# Designing a nanobody against dynein light chain from Digenea

Target, dynein light chain from Digenea (possibly one domain of it): MPDVKALILSAEMDFDMQDEALQVAAEAVDRCTAPEEIPGYIKREFDNKHDAPWHCVVGKNFYSYFTYETDKFIFFTLRGKDFLLYKTPK

Starting nanobody, numbered sequentially along the chain: QVQLQESGGGLVQAGGSLRLSCAASGTTYIIDSMGWYRQAPGKERELVAGILRSRRALYADSVKSRFTISRDNAKNTVYLQMNSLKPEDTAVYYCAAVVRRGSVQRYWGQGTQVTVSS

Folding the sequences together gives this model.
């Protein structure tokens, strides 16, 4: 298993789902050829495995403001990129 | 608003030590994480060390064993003890804090210069 260097910066999410977010993000970085594909990869995996709709932002310096469903938000850094992943209410 | 004030930077010879401090003010919200980043000329800003409210820490491989991050949750202050400094550690060091206020926001300090001479 590759050595994944990640730091959760802020989260309101079940621990199992946090682990999944880190793993899916690592997969996205490894498999996507273009960086702009990374957020879509992560969003699609979460939409398919969990109730939609999910949203993902990937970058190095961004401001955000959003509403998220209880226990469905994580903000983390991995491999030099910041990731924001959250679900909105239906 | 959240304000971050770094201190402790300066000039030091290789092999020496410095201790950086950063105090956060201007918020009643809990700070979920704090950390130190650095940026050398011509390079991208990189994570040096991060620390959660639980005091669990993560380090970049290049500073592991030489640097120690710690935090005082009551004072909203993060520290970076830098030992066995190398010229490659020369950079502007930035404090960061992540705060939740309806959504998540990361705040940055102004930076403190660390210069390690050979």
């Amino acid at each position: 298993m590759p050595d994944v260097k990640a730091l959760i910066l802020s989260a309101e999410m079940d621990f199992d789902m946090q682990d999944e977010a880190l793993q899916v993000a690592a997969e996205a970085v490894d498999r996507c050829t273009a960086p702009e594909e990374i957020p879509g990869y992560i969003k699609r995996e979460f939409d398919n495995k969990h109730d939609a709709p999910w949203h993902c932002v990937v970058g190095k310096n961004f401001y955000s403001y959003f509403t998220y469903e209880t226990d469905k938000f994580i903000f983390f850094t991995l491999r030099g990129k910041d990731f924001l992943l959250y679900k909105t209410p239906k | 608003q959240v304000q971050l004030q770094e201190s402790g930077g300066g000039l030091v010879q290789a092999g020496g030590s410095l201790r950086l401090s950063c105090a956060a003010s201007g918020t009643t919200y809990i700070i979920d994480s704090m950390g130190w980043y650095r940026q050398a000329p011509g390079k991208e800003r990189e994570l040096v060390a991060g620390i959660l409210r639980s005091r669990r820490a993560l380090y970049a491989d290049s500073v592991k064993s030489r640097f120690t991050i710690s935090r005082d949750n009551a004072k909203n202050t993060v520290y970076l003890q830098m030992n066995s400094l190398k010229p490659e550690d020369t950079a502007v060091y930035y404090c960061a804090a992540v705060v939740r206020r309806g959504s998540v926001q990361r705040y940055w300090g102004q930076g403190t210069q660390v210069t390690v001479s050979s």

Every structure and every binding outcome below is computed; no laboratory affinity measurement supports any of them.

Trial 1. The swaps are R100K and S103E, both in CDR3. The predicted binding call is weakened relative to the reference, which here is the starting design, so neither swap is kept. In the reference, the binder's R100 pairs with the target's E12, hydrogen-bonds to S10 and lies against F73, while S103 hydrogen-bonds to the backbone of S64 and rests on Y65 and F66. The model cannot place the variant reliably, so its new contacts are unknown. R100K keeps the positive charge, whereas S103E puts a larger, negatively charged side chain where a small polar one sat. That may be the costlier change, but the pair doesn't separate the two.

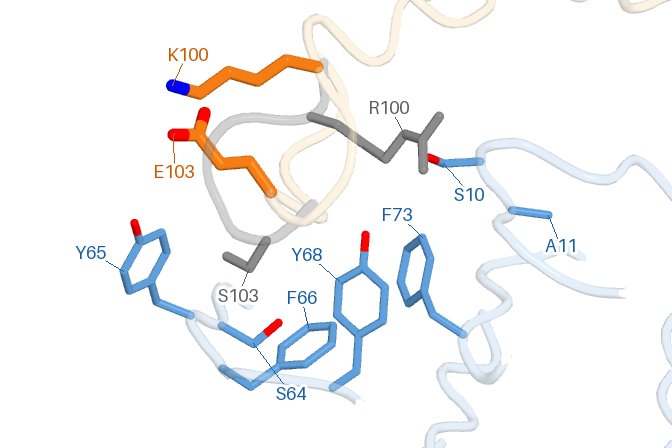
Close-up of R100K and S103E, with the old side chains in gray, the new ones in orange and target residues including S10, S64, Y65, F66 and F73 in blue. In every panel, a dashed line is a polar contact in that particular model; the text follows the consensus of the predictions, so the two can differ.

Trial 2. The swaps are D32N in CDR1 and V98L in CDR3. Given these, the variant is expected to fall short of the reference in binding the target, and the starting design stays in place. The binder's D32 hydrogen-bonds to the target's S10 and packs against it; V98 sits on L9 and F75, a greasy patch. Again the variant has no dependable modelled position. D32N removes a negative charge and V98L enlarges a side chain that already has hydrophobic neighbors, so either could plausibly contribute to the loss.

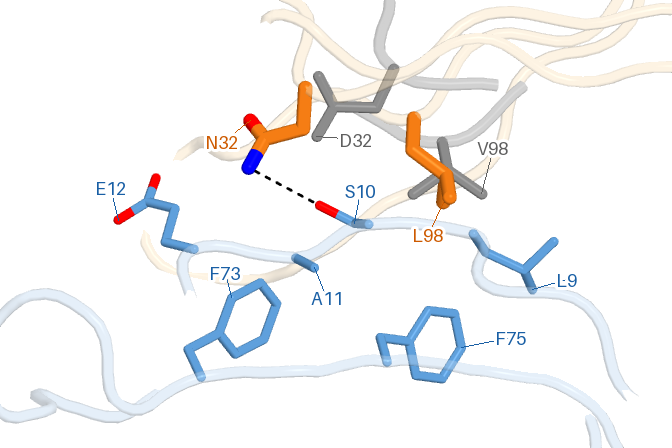
Close-up of V98L and D32N beside target residues including L9, S10, E12, F73 and F75.

Trial 3. The swaps are L52N in CDR2 and R100K in CDR3. Put into the reference, they are predicted to boost binding to the target by a large margin, and both carry forward. L52 only packed on the target's L7; N52 keeps that contact and adds a hydrogen bond to the backbone of I8. K100 holds on to the salt bridge with E12 and the packing on F73, gives up the hydrogen bond to S10, and gains contact with Y68, including a hydrogen bond. The binder's L58 also now reaches K5. The added polar contacts probably help, though credit can't be divided between the swaps.

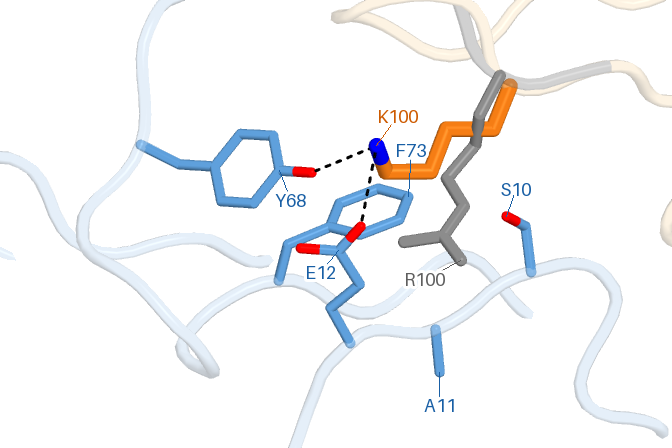
Close-up of R100K with target residues S10, A11, E12, Y68 and F73.

Trial 4. The swaps are N52L in CDR2 and R106T in CDR3. Together they seem to hurt binding badly, according to the prediction, and the reference stands. N52L restores the starting residue at 52 and so would give up the side chain that bonds to the backbone of the target's I8. R106T replaces a positively charged residue that forms a salt bridge with D82 by a short, neutral one. No trustworthy arrangement emerges for the variant, but losing the charge opposite D82 is a likely part of the damage.

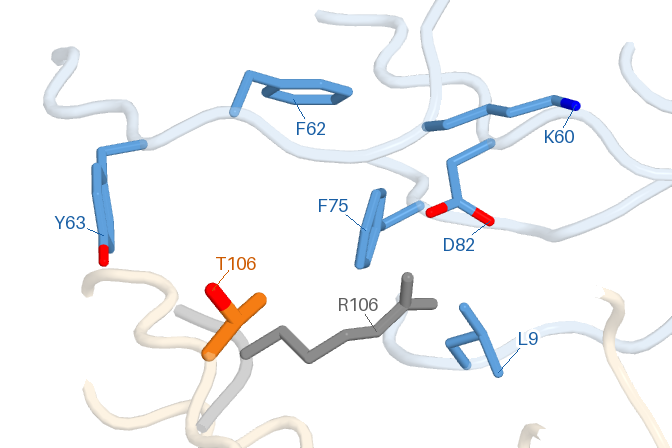
Close-up of R106T, laid onto the earlier design's pose, with target residues including K60, Y63, F75 and D82.

Trial 5. The only swap is R106V, in CDR3. In terms of binding the target, it presumably makes the binder far inferior to the reference, which is unchanged. This trial tests position 106 alone. The binder's R106 forms a salt bridge with the target's D82; valine is uncharged and hydrophobic and cannot. Although the variant's own pose is uncertain, the simplest inference is that D82 is left without its partner.

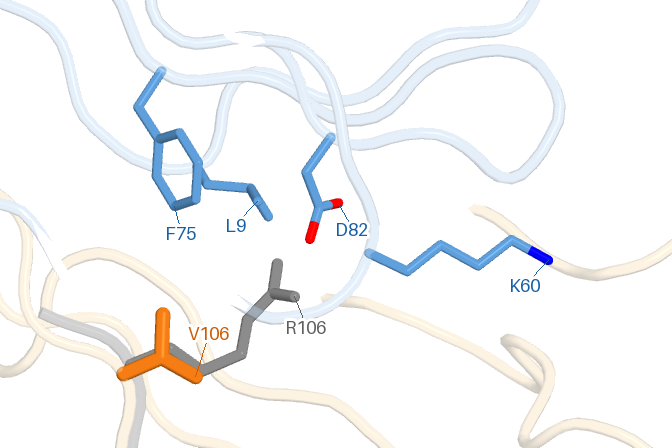
Close-up of R106V, laid onto the earlier design's pose, with target residues L9, K60, F75 and D82.

Trial 6. The only swap is A57T, in CDR2. The predicted binding call is improved relative to the reference, and T57 carries forward. A57 had no lasting contact with the target, and T57 makes only a glancing one with L7. That is too little to account for the gain with any confidence. Threonine is slightly larger and more polar than alanine, but the contacts alone don't show why it should be preferred here.

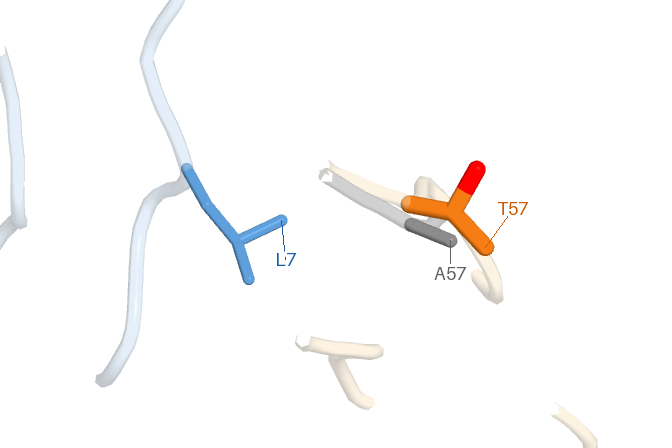
Close-up of A57T with target residue L7.

Trial 7. The swaps are S33V in CDR1 and R106S in CDR3. Given these, the variant is expected to fall far short of the reference in binding the target, and both are dropped. The binder's S33 hydrogen-bonds to the backbone of the target's L9 and packs on that residue, while R106 pairs with D82. Valine cannot supply the side-chain hydrogen bond, and serine cannot supply the charge. The variant's placement is unreliable, but the loss at 106 fits what R106V did on its own; how much S33V adds is unclear.

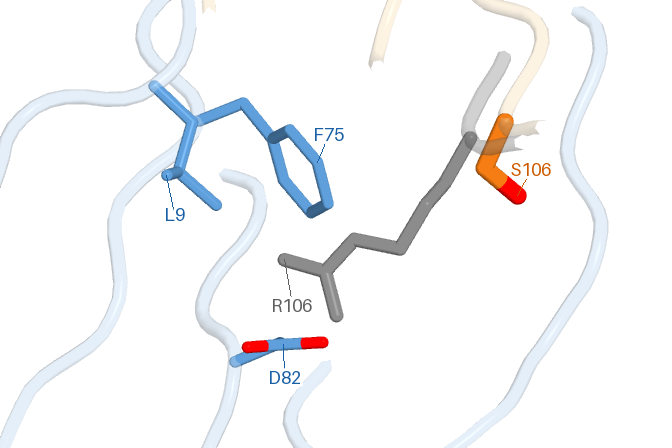
Close-up of R106S, laid onto the earlier design's pose, with target residues L9, F75 and D82.

Trial 8. The swaps are L58V in CDR2 and S103G in CDR3. Put into the reference, they are predicted to impair binding to the target, so they go no further. V58 still covers the target's K5, A6 and L7, as L58 did. G103 has only light contact with S64, Y65 and F66, where S103 packed on Y65. Nearby, G102 and V104 gain backbone hydrogen bonds to F66 and S64, and Q105 packs on Y63 but no longer bonds to the backbone of S64. K100 loses its packing and salt bridge with E12, and that lost charge pair may outweigh the gains.

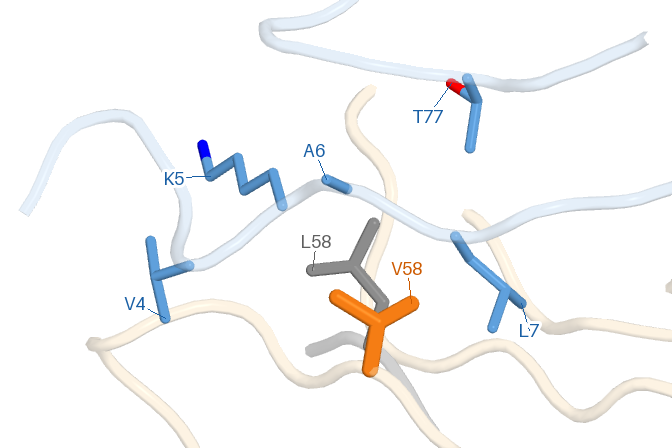
Close-up of L58V with target residues V4, K5, A6, L7 and T77.

Trial 9. The swaps are N52Y in CDR2 and S103T in CDR3. Together they seem to hurt binding severely, by the model's estimate, and the reference is kept. The binder's N52 packs on the target's L7 and hydrogen-bonds to the backbone of I8; S103 lies against Y65. The variant's pose cannot be trusted, so what replaces these contacts is unknown. S103T is a modest change that keeps the hydroxyl, while N52Y puts a bulky aromatic ring in place of a compact amide. The latter looks the more disruptive, though the pair leaves this open.

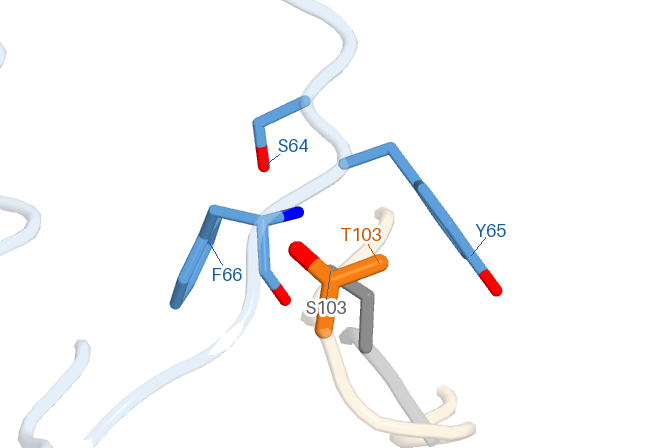
Close-up of S103T with target residues S64, Y65 and F66.

Trial 10. The swaps are D32I in CDR1 and G50S in CDR2. In terms of binding the target, they presumably make the binder much inferior to the reference, which remains as it was. The binder's D32 hydrogen-bonds to the target's S10, and isoleucine has no polar group to do the same. G50 merely grazes L7, and serine adds a little bulk there. The model offers no dependable pose, but the loss of a polar partner for S10 is a reasonable suspect.

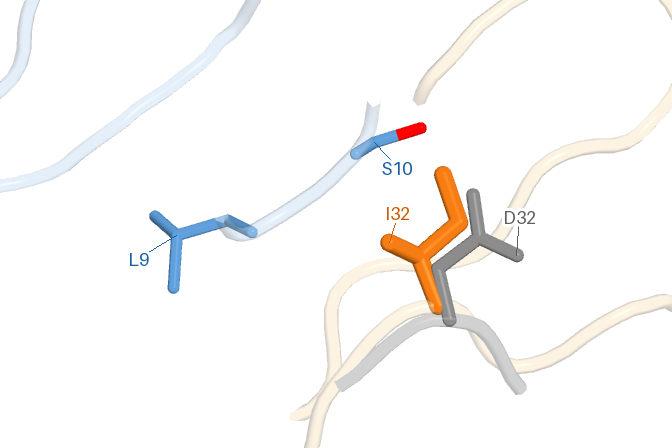
Close-up of D32I, laid onto the earlier design's pose, with target residues L9 and S10.

Trial 11. The swaps are N52R and T57M, both in CDR2. The predicted binding call is strongly weakened relative to the reference, and neither is adopted. N52 supplies packing on the target's L7 and a hydrogen bond to the backbone of I8, while T57 touches L7 only lightly. Both replacements are larger, and arginine also brings a positive charge. With the variant's position unresolved, the contacts can't say which matters more, but extra bulk at this edge of the interface may be poorly tolerated.

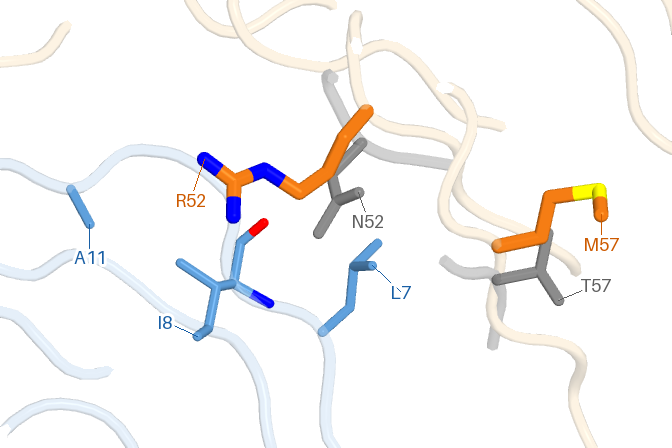
Close-up of N52R and T57M with target residues L7, I8 and A11.

Trial 12. The swaps are T57V in CDR2 and R106Y in CDR3. Given these, the variant is expected to fall short of the reference in binding the target, and the reference holds. V57 keeps the same faint contact with the target's L7. Y106 packs on F75 and D82 and hydrogen-bonds to D82, but the salt bridge made by R106 is gone, as is the hydrogen bond from Q105 to the backbone of S64. A neutral hydrogen bond is probably a weaker answer to D82 than a full positive charge.

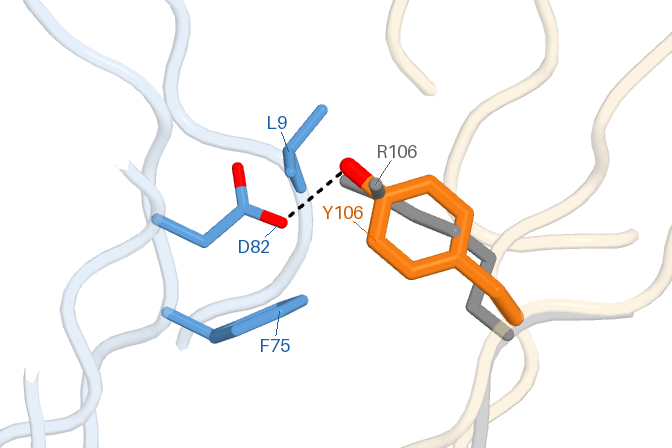
Close-up of R106Y with target residues L9, F75 and D82.

Trial 13. The swaps are S33A in CDR1 and R106K in CDR3. Put into the reference, they are predicted to boost binding to the target, and both carry forward. A33 still packs on the target's L9 but gives up the side-chain hydrogen bond to its backbone. K106 keeps the salt bridge with D82. The listed contacts therefore show a loss and no gain, and don't explain the improvement. They do suggest that the hydrogen bond at 33 is dispensable in this setting, and that lysine can do arginine's job at 106.

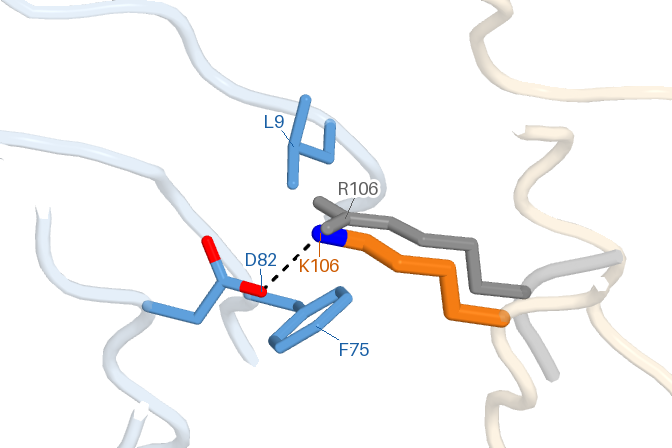
Close-up of R106K with target residues L9, F75 and D82.

Trial 14. The swaps are I51V and N52W, neighbors in CDR2. Together they seem to hurt binding greatly, in the model's view, and the reference is retained. I51 has slight contact with the target's L7, and trimming it to valine is a mild change. N52W is drastic: the residue that packs on L7 and bonds to the backbone of I8 becomes a large aromatic one. No settled pose is available, but the tryptophan's size is the likelier problem.

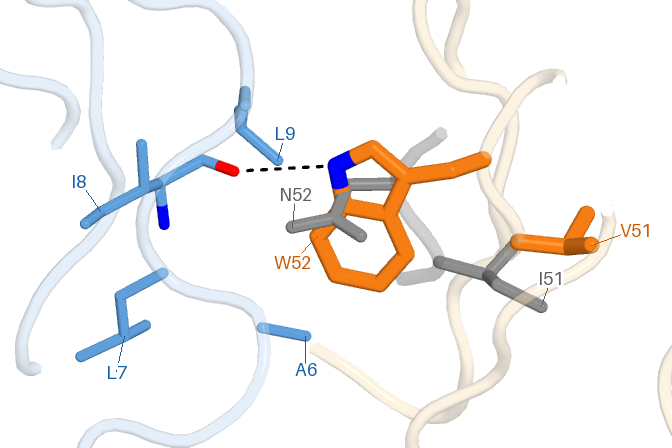
Close-up of N52W and I51V with target residues A6, L7, I8 and L9.

Trial 15. The swaps are D32E in CDR1 and L58I in CDR2. In terms of binding the target, they presumably make the binder inferior to the reference, and both are set aside. E32 reproduces what D32 did, hydrogen-bonding to the target's S10 and packing on it. I58 still covers A6 and L7 but loses contact with K5. That lost packing may explain part of the drop, though the longer acid at 32 could also carry a cost the contacts don't reveal.

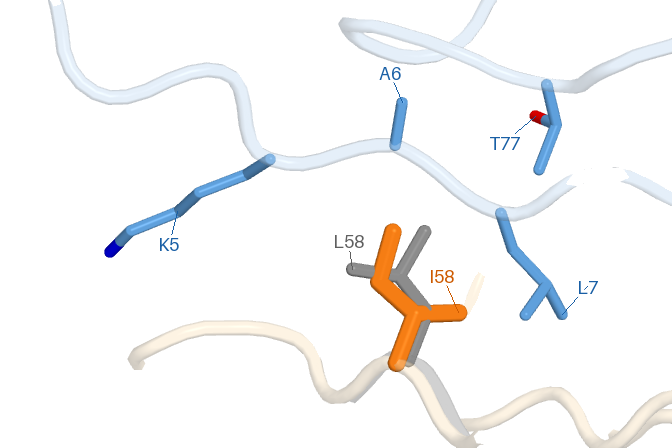
Close-up of L58I with target residues K5, A6, L7 and T77.

Trial 16. The only swap is K106Y, in CDR3. The predicted binding call is heavily weakened relative to the reference, and K106 stays. Y106 packs on the target's F75 and D82 and hydrogen-bonds to D82, yet the salt bridge is lost. Around it, S103 and Q105 both lose hydrogen bonds to the backbone of S64, with S103 bonding to the backbone of F66 instead. Here tyrosine is tested alone, and its contacts apparently don't make up for the missing positive charge.

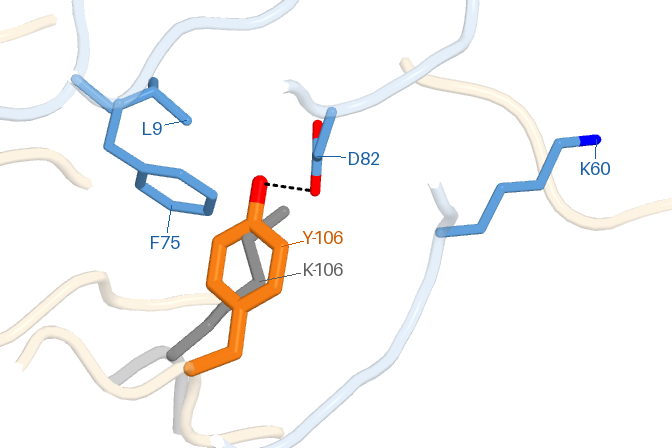
Close-up of K106Y with target residues L9, K60, F75 and D82.

Trial 17. The only swap is K100Y, in CDR3. Given this, the variant is expected to fall far short of the reference in binding the target, so K100 stays. Y100 still packs on the target's Y68 and F73, but the salt bridge and packing with E12 disappear, along with the hydrogen bond to Y68. S103 also loses its packing on F66. K64 no longer sits near the like-charged K5, which should if anything be a relief. The lost charge pair with E12 is the most likely reason for the drop.

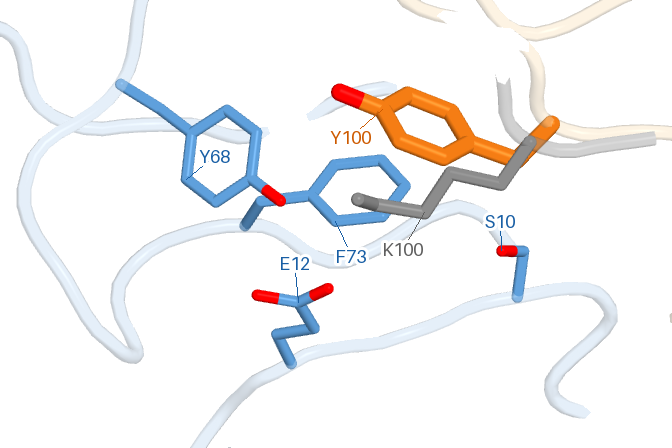
Close-up of K100Y with target residues S10, E12, Y68 and F73.

Trial 18. The swaps are D32N in CDR1 and L58I in CDR2. Put into the reference, they are predicted to impair binding to the target severely, and the reference is left unchanged. N32 still packs on the target's S10 but no longer hydrogen-bonds to it. I58 keeps all of L58's neighbors, K5, A6 and L7, and K100 loses its packing on E12. The missing bond to S10 may be what costs most, since the contacts at 58 look intact, but the two swaps were not separated.

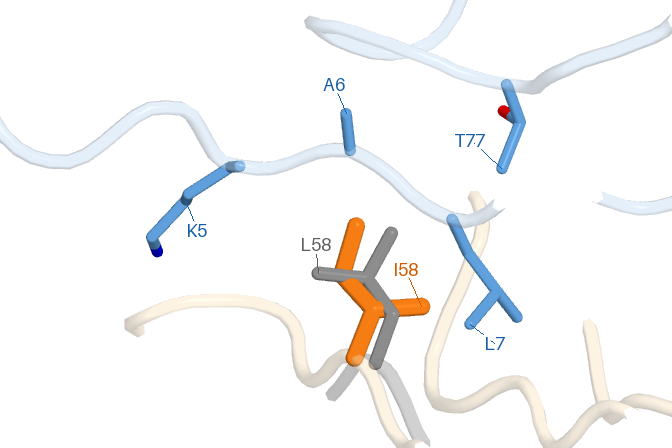
Close-up of L58I with target residues K5, A6, L7 and T77.

The best design overall is the one set in trial 13. It carries S33A, L52N, A57T, R100K and R106K, and is predicted to bind far better than the starting nanobody.

Final nanobody: QVQLQESGGGLVQAGGSLRLSCAASGTTYIIDAMGWYRQAPGKERELVAGINRSRRTLYADSVKSRFTISRDNAKNTVYLQMNSLKPEDTAVYYCAAVVKRGSVQKYWGQGTQVTVSS

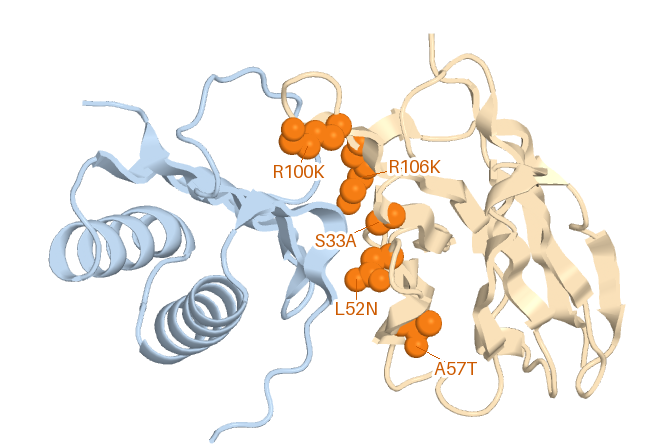
The whole final complex, with the target in pale blue, the binder in pale orange and the side chains that differ from the start shown as orange spheres.

What this target wants from a binder, as far as the predictions go, is positive charge in two places in CDR3. Position 106 faces the target's D82 and favors lysine or arginine. Valine and tyrosine each fail there alone, and threonine and serine appear only in losing pairs. Position 100 faces E12, with Y68 and F73 close by. Lysine suits it in the final design, while tyrosine, tested alone, keeps the aromatic neighbors but loses the charge and much of the predicted binding.

In CDR2, position 52 favors a compact polar side chain. Asparagine packs on L7 and bonds to the backbone of I8, whereas leucine, tyrosine, arginine and tryptophan all appear in heavily losing pairs. Position 58 favors leucine over K5, A6 and L7; valine and isoleucine only ever lose, but always with a partner swap. Threonine at 57 is predicted to beat alanine on its own, for reasons the contacts leave unclear.

In CDR1, position 32 favors aspartate facing S10. Asparagine, isoleucine and even glutamate turn up only in losing pairs. Position 33 accepts a small alanine against L9, and valine there remains unsettled because it was tried beside a damaging change at 106.

The rest of CDR3 rewards restraint. Valine at 98 fits the hydrophobic patch of L9 and F75, and serine at 103 sits by S64, Y65 and F66. No replacement at either position appears in a winning trial, though none was tested alone. In the framework, E44 and D61 form salt bridges with K60 and K5 and were never varied, so keeping them is sensible but untested.

The predictions therefore favor matching the target's acidic residues with lysine or arginine, keeping an acid near S10, and using compact side chains along L7 and I8. They caution against trading a salt bridge for aromatic or hydrophobic contact, and against placing bulky residues at position 52.